A histidine in a surface loop marks the site on this target, a bacterial PIN domain-containing protein. Its ring, able both to hydrogen-bond and to pack, borders a largely nonpolar patch formed by helices, while a glutamine in another loop offers a polar foothold. All structures here are computed, as is every verdict on whether a mutation helps or harms binding; nothing is measured.

The target sequence is: MIVLDASALLTLLYQEPGHEVVSAHFPDCCISTVNLTEVVSRFVRDGHASQPVWQKLKATSIEFVPFSVEQAILASHLLSRTQPYGLSLADRACIALALLRGAPALTADRAWSQVQVGVTICTIR

The starting design, a 65-residue minibinder, is: MTLRERVKALLDELRAEGVDVTPEVARRVGEIRGQPPPPVFMADEEELEIALAIAEEERRRVRRR

Backbone model:
């Protein structure tokens, strides 16, 4: 099991360098719906309609995990450990899910390698 | 191998040879179809056929010269 942030999933979907690292974790990966919002929003920015993007994502083996109250509180607790490194609310949602699942998080953002948040952080590149 | 897998493999092959044409292929497919540049993930079968042809042309260009 690995938890994807938006950057990791986008690397796969846009076939950016390192995309094969992401695909190697299939079919055993999940993503928070907060990070799903970021991914779909990127496609919308690039001119795609949101529903076709979602339908293609829905057809993958990725587990899409609703962002819960428990995850919101945990993400709030992560603020002081993550804010100095520029991690967003959406980044904390990813890490909160990883904490709840006892699973590593996968990201393309190397800033995450500096945080100590109680889960293994894997960077794509 | 599916058509999508063939396109992905060829784009990865070119990248391994030092040529990252992935964004340009998507842009050219979008221009031909009059649509936003479709990454391979979003491409329909016709778009994948076009992408394959463009990527094969790029491979020939890289290896021929």
């Amino acid at each position: 099991m690995i938890v994807l942030d938006a950057s990791a999933l986008l690397t796969l979907l846009y076939q950016e360098p390192g995309h094969e690292v992401v695909s190697a974790h299939f079919p055993d990966c999940c993503i928070s719906t907060v990070n799903l919002t970021e991914v779909v929003s990127r496609f919308v920015r690039d001119g795609h309609a949101s529903q076709p993007v979602w339908q293609k994502l829905k057809a993958t083996s990725i587990e899409f995990v609703p962002f819960s109250v428990e995850q919101a509180i945990l993400a709030s607790h992560l603020l002081s450990r993550t804010q100095p490194y520029g991690l967003s609310l959406a980044d904390r949602a990813c890490i909160a899910l990883a904490l709840l699942r006892g699973a590593p998080a996968l990201t393309a953002d190397r800033a995450w390698s500096q945080v100590q948040v109680g889960v293994t952080i894997c960077t794509i590149r | 191998m599916t058509l999508r897998e063939r396109v992905k493999a060829l784009l990865d092959e070119l990248r391994a040879e030092g040529v990252d044409v992935t964004p340009e292929v998507a842009r050219r497919v979008g221009e031909i179809r009059g649509q936003p540049p479709p990454p391979v993930f979003m491409a329909d079968e016709e778009e994948l056929e076009i992408a394959l042809a463009i990527a094969e042309e790029e491979r020939r260009r890289v290896r021929r010269r």

In the starting model, the binder's first helix presents Lys8, Asp12 and Arg15 to target Gln15 and its neighbors. A binder loop makes the other main contact, with Pro36 against target Gly47, the Pro37 backbone hydrogen-bonded to target His48, and Pro39, Phe41 and Met42 on the nonpolar patch. This design is the first incumbent, and each variant is made from, and compared with, the incumbent of the moment.

Once M42Q is in the sequence, predicted affinity is far lower. Binder Met42 nestles among target Phe43, His48, Pro52, Val53 and Lys56, whereas the glutamine variant has no reliable placement. Glutamine has similar reach, but its amide probably gives up water for little return in these greasy surroundings.

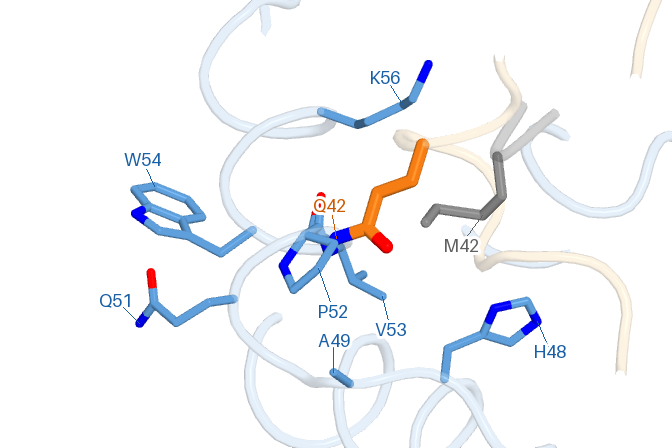
M42Q is overlaid on the earlier pose near target His48, Pro52, Val53 and Lys56, with the old side chain gray, the new one orange and target residues blue. In every panel, a dashed line is a polar contact in that particular model; some don't hold up in repeat predictions, and the text doesn't count them.

It would seem that D12N/F41L leaves computed affinity much lower. Binder Asp12 hydrogen-bonds to target Gln15 and His19, and binder Phe41 rests against target Leu13, Lys56 and Leu57. With a charge and a ring removed together, the binding geometry becomes uncertain, and neither mutation can be blamed alone.

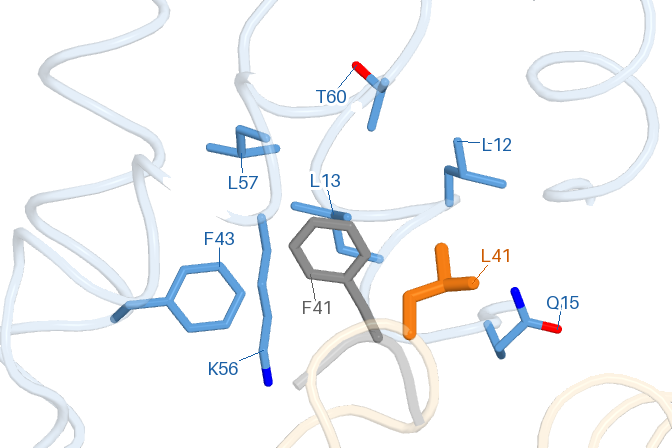
F41L is shown beside target Leu13, Phe43, Lys56 and Leu57.

For the binder carrying T22S, modelled association is strongly disfavored relative to the incumbent. Thr22, in the binder's second helix, only grazes target Tyr14 and Gln15, yet serine leaves the complex ill defined. So faint a contact hardly explains the loss; threonine's branching methyl group may support local packing.

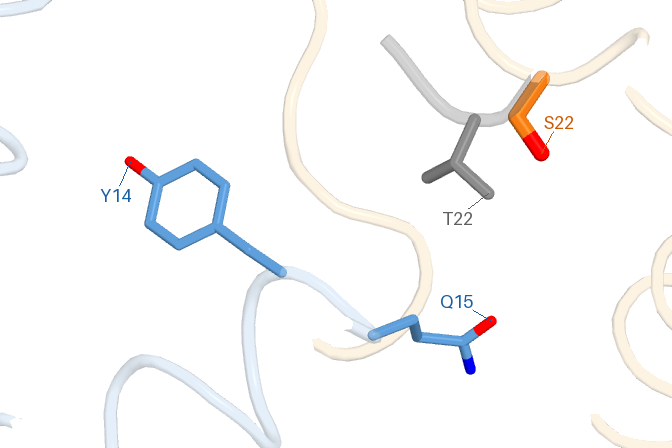
T22S appears with target Tyr14 and Gln15.

Against the incumbent, P39I is predicted to make a poorer binder. Binder Pro39 lies on target Tyr14 and Phe43, and no trustworthy arrangement emerges with isoleucine. Since both residues are nonpolar, the difference may lie in proline's compact shape or its restraint of the backbone.

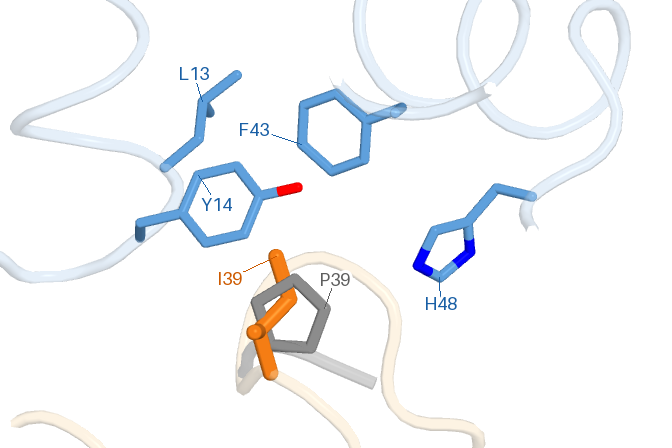
P39I is drawn near target Tyr14 and Phe43.

With K8L/D12L in place, affinity is expected to fall sharply. Binder Lys8 leans on target Gln15 and hydrogen-bonds to it through its own backbone, while Asp12 engages target Gln15 and His19. The variant cannot be placed with confidence. Leucine cannot reproduce aspartate's side-chain hydrogen bonds, a plausible cause, though the two mutations are not separated.

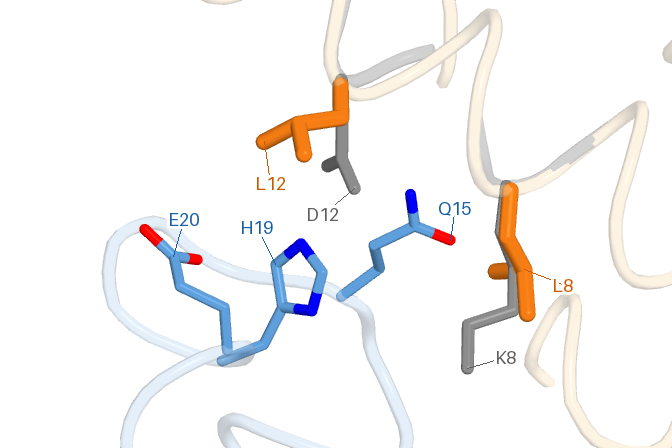
K8L/D12L is overlaid on the earlier pose beside target Gln15, His19 and Glu20.

P37I/M42F appears to leave predicted affinity far lower. The hydrogen bond from the binder's Pro37 backbone to target His48 and the packing of binder Met42 give way to an uncertain interface. Isoleucine could loosen the loop, or a rigid ring could fit badly where methionine bends.

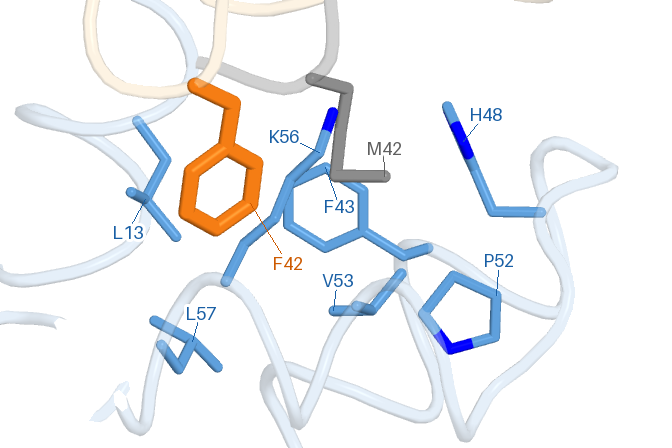
M42F is shown among target Phe43, His48, Pro52, Val53 and Lys56.

For the F41W variant, computed association is heavily disfavored. The binder's phenyl ring sits against target Leu13, Leu57 and Lys56, whose long hydrocarbon stem can also serve as a packing surface. Tryptophan yields no dependable complex, suggesting that aromatic character is insufficient when the ring system is larger.

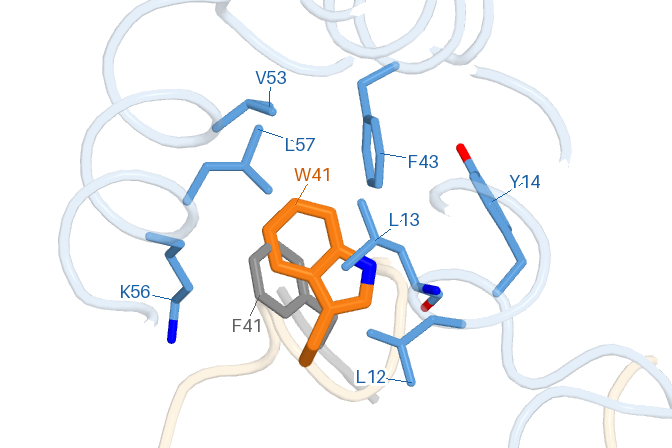
F41W is overlaid on the earlier pose near target Leu13, Lys56 and Leu57.

Relative to the incumbent, F41M is predicted to give a much poorer binder. Methionine finds no settled equivalent of the ring's contacts with target Leu13, Lys56 and Leu57. Taken with the tryptophan and leucine variants, this implies that the patch selects for phenylalanine's size and flatness as well as its hydrophobicity.

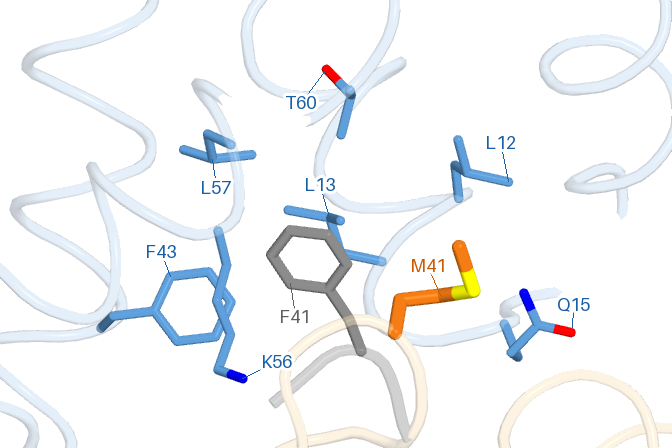
F41M appears beside target Leu13, Phe43, Lys56 and Leu57.

Once T22S/P36G is introduced, expected affinity is lower. Binder Thr22 brushes target Tyr14 and Gln15, and binder Pro36 rests on target Gly47; the position of their replacements is uncertain. The loss is milder than with T22S alone, so glycine apparently adds no harm in this background, although the contacts do not reveal why.

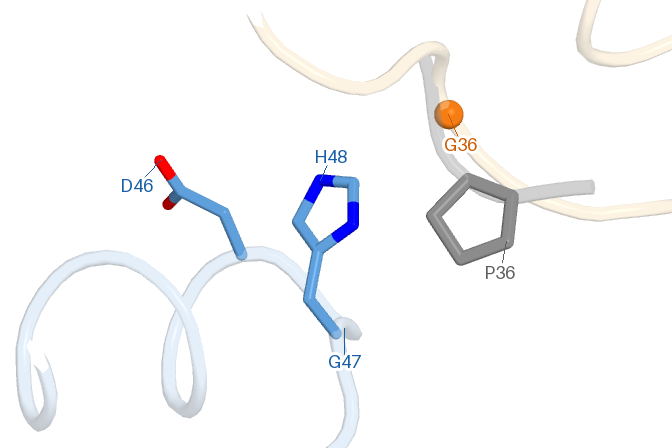
P36G is overlaid on the earlier pose by target Asp46, Gly47 and His48.

M42Y would seem to leave modelled affinity greatly reduced. The binder methionine's fit among target Phe43, His48, Pro52, Val53 and Lys56 has no credible counterpart with tyrosine. Being bulky, rigid and polar at its tip, tyrosine may combine the drawbacks suspected for phenylalanine and glutamine.

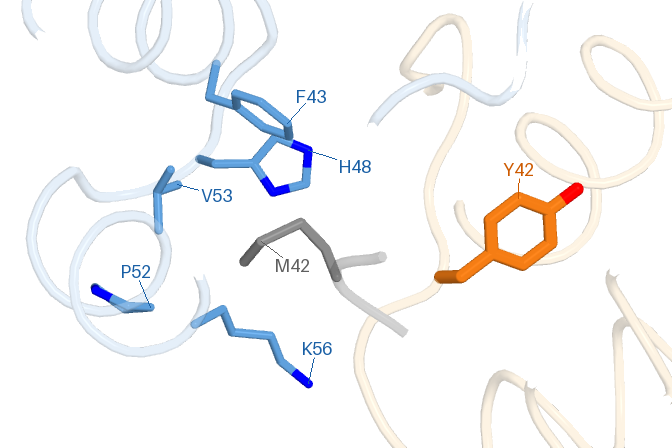
M42Y is overlaid on the earlier pose among target Phe43, His48, Pro52, Val53 and Lys56.

For the binder carrying P38I/E47D, predicted association is favored over the starting design, and this variant becomes the incumbent. In the binder loop, Pro38 only skims target His48, and Ile38 makes no lasting target contact. Position 47, in the binder's third helix, makes none as either glutamate or aspartate. The contacts leave the gain unexplained; an effect on the binder's own conformation is possible, from either mutation or both.

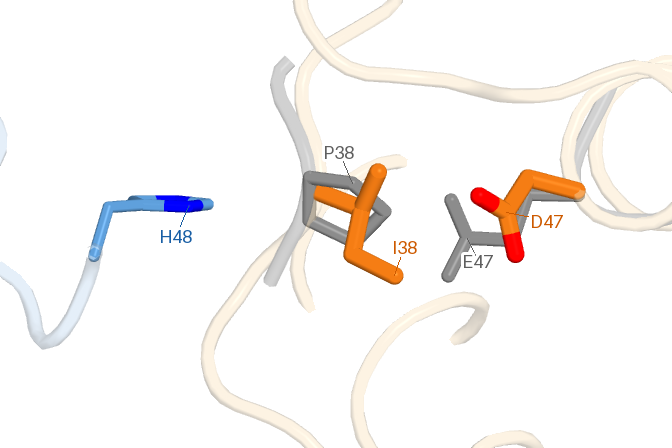
P38I/E47D is shown with target His48.

Against this new incumbent, K8E is predicted to weaken binding. Binder Glu8 keeps both the backbone hydrogen bond and the packing that lysine has with target Gln15, which points toward charge as the cause. An added carboxylate may be unwelcome near target Glu16, or one helical turn from the binder's own Asp12.

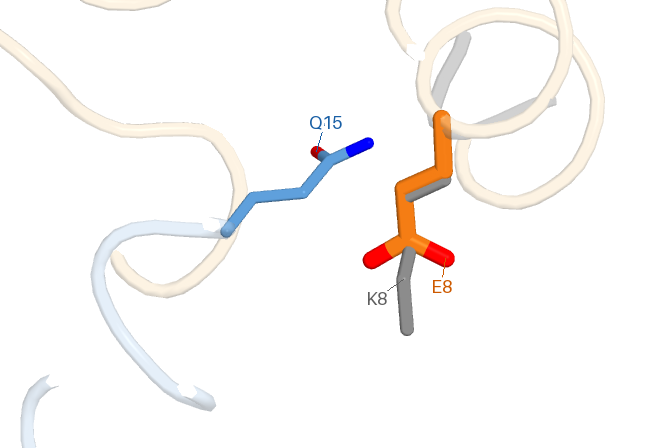
K8E is drawn next to target Gln15.

Once P36H is in the sequence, computed affinity is higher, and the mutation is carried forward. Where proline simply rests on target Gly47, binder His36 hydrogen-bonds to that residue's backbone and to target His48, and packs against both. Binder Phe41 also gains contact with target Phe43. Glycine leaves its backbone accessible, and an imidazole ring offers both polar atoms and a flat face, so histidine probably complements this loop more fully.

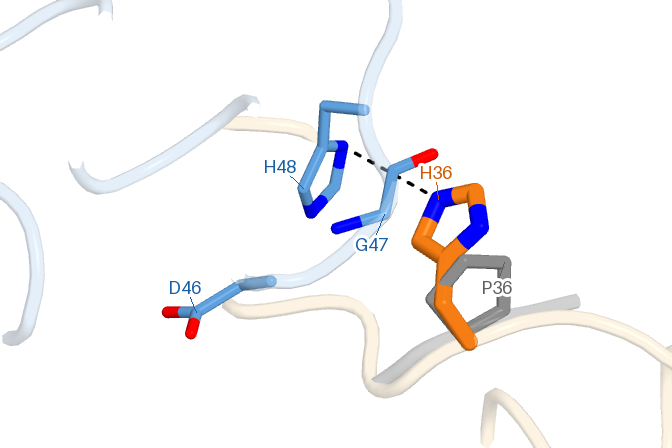
P36H appears beside target Asp46, Gly47 and His48.

It would seem that T22V raises predicted affinity, so it too joins the incumbent. Binder Val22 touches target Tyr14 and Gln15 as lightly as threonine does, and no new contact accounts for the gain. Valine keeps threonine's branched shape while exchanging its hydroxyl for a methyl, whereas serine keeps the hydroxyl and loses the branch. The series suggests a preference for branched, nonpolar bulk.

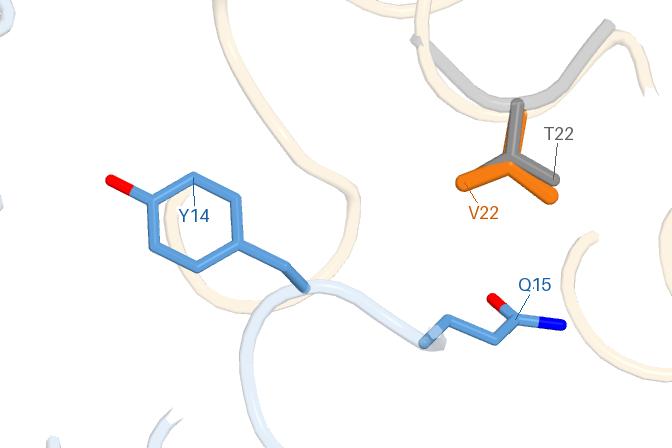
T22V is shown near target Tyr14 and Gln15.

For the binder bearing E24R, modelled association is strongly disfavored relative to the incumbent. Neither glutamate nor arginine at this position in the second helix makes a persistent target contact, so the interface offers no direct explanation. Reversing the charge might disturb the binder itself, since acidic residues tend to stabilize the beginning of a helix.

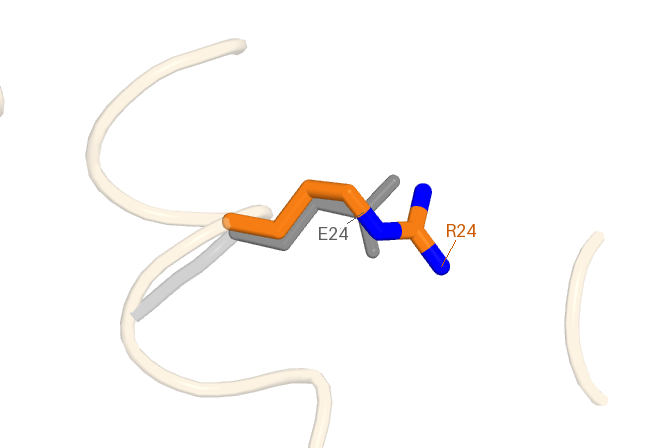
E24R is shown with no target residue close enough to draw.

Against the incumbent, R4W is predicted to leave a far poorer binder. Arg4, in the binder's first helix, lies close to the like charge of target Lys56, yet replacing it leaves no convincing bound arrangement. Any relief of repulsion is presumably outweighed by tryptophan's bulk or by the loss of arginine's contribution to the helix.

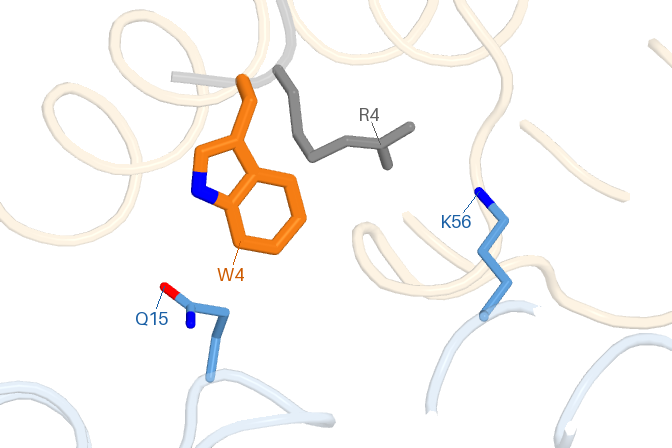
R4W is drawn with target Gln15 and Lys56.

With P39V/M42V in the sequence, expected affinity is much lower. In the incumbent, binder Pro39 lies on target Tyr14 and binder Met42 retains its seat between target Phe43, His48, Pro52, Val53 and Lys56. The variant's placement is unresolved. Valine probably lacks both methionine's reach and proline's rigidity, though the share of each mutation is unknown.

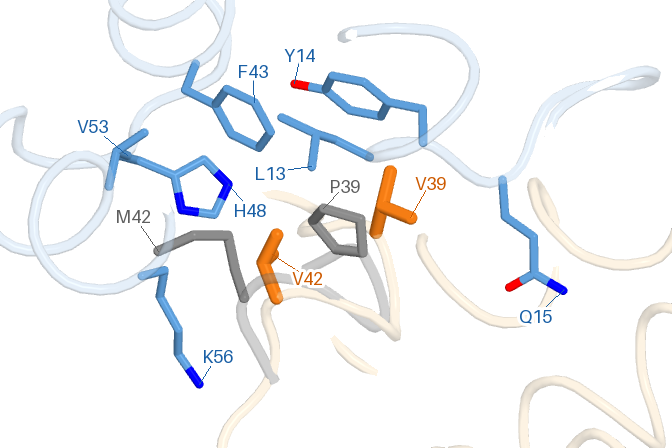
P39V/M42V is overlaid on the earlier pose near target Tyr14, Phe43, His48, Val53 and Lys56.

The best design overall carries T22V/P36H/P38I/E47D. It is predicted to bind far better than the starting design, and its interface is modelled with confidence.

Its sequence is: MTLRERVKALLDELRAEGVDVVPEVARRVGEIRGQHPIPVFMADEEDLEIALAIAEEERRRVRRR

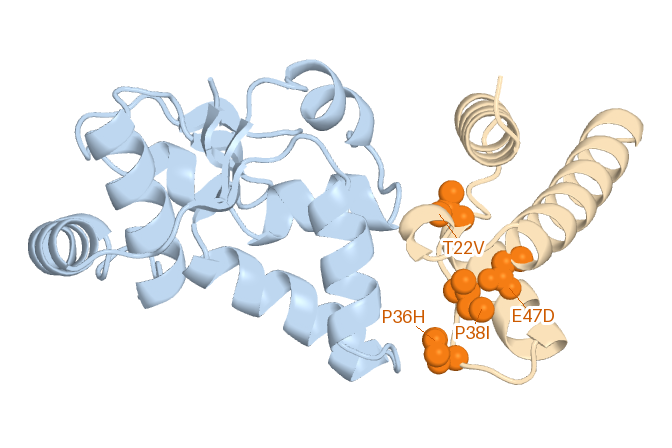
The whole final complex shows the target in pale blue and the binder in pale orange, with side chains that differ from the start as orange spheres.

For this target, the predictions favor a binder loop with closely matched nonpolar side chains: a flexible methionine at 42 among target Phe43, His48, Pro52, Val53 and Lys56, a phenyl ring at 41 against target Leu13, Phe43, Lys56 and Leu57, and proline at 39 on target Tyr14. Polar contacts complete the site. Binder His36 and the Pro37 backbone engage the target's Gly47 and His48 loop, while Lys8, Asp12 and Arg15 of the binder's first helix meet the target stretch from Gln15 to His19.

At the margins, the models prefer valine at binder position 22 and accept Ile38 with Asp47 as a beneficial pair. They disfavor the polar and aromatic replacements tried at 42, larger or nonaromatic side chains at 41, branched residues at 39, serine at 22, tryptophan at 4, and charge reversal at 8 or 24. Both variants that remove Asp12 also fare badly in prediction, each alongside another mutation, so its hydrogen bonds are best preserved.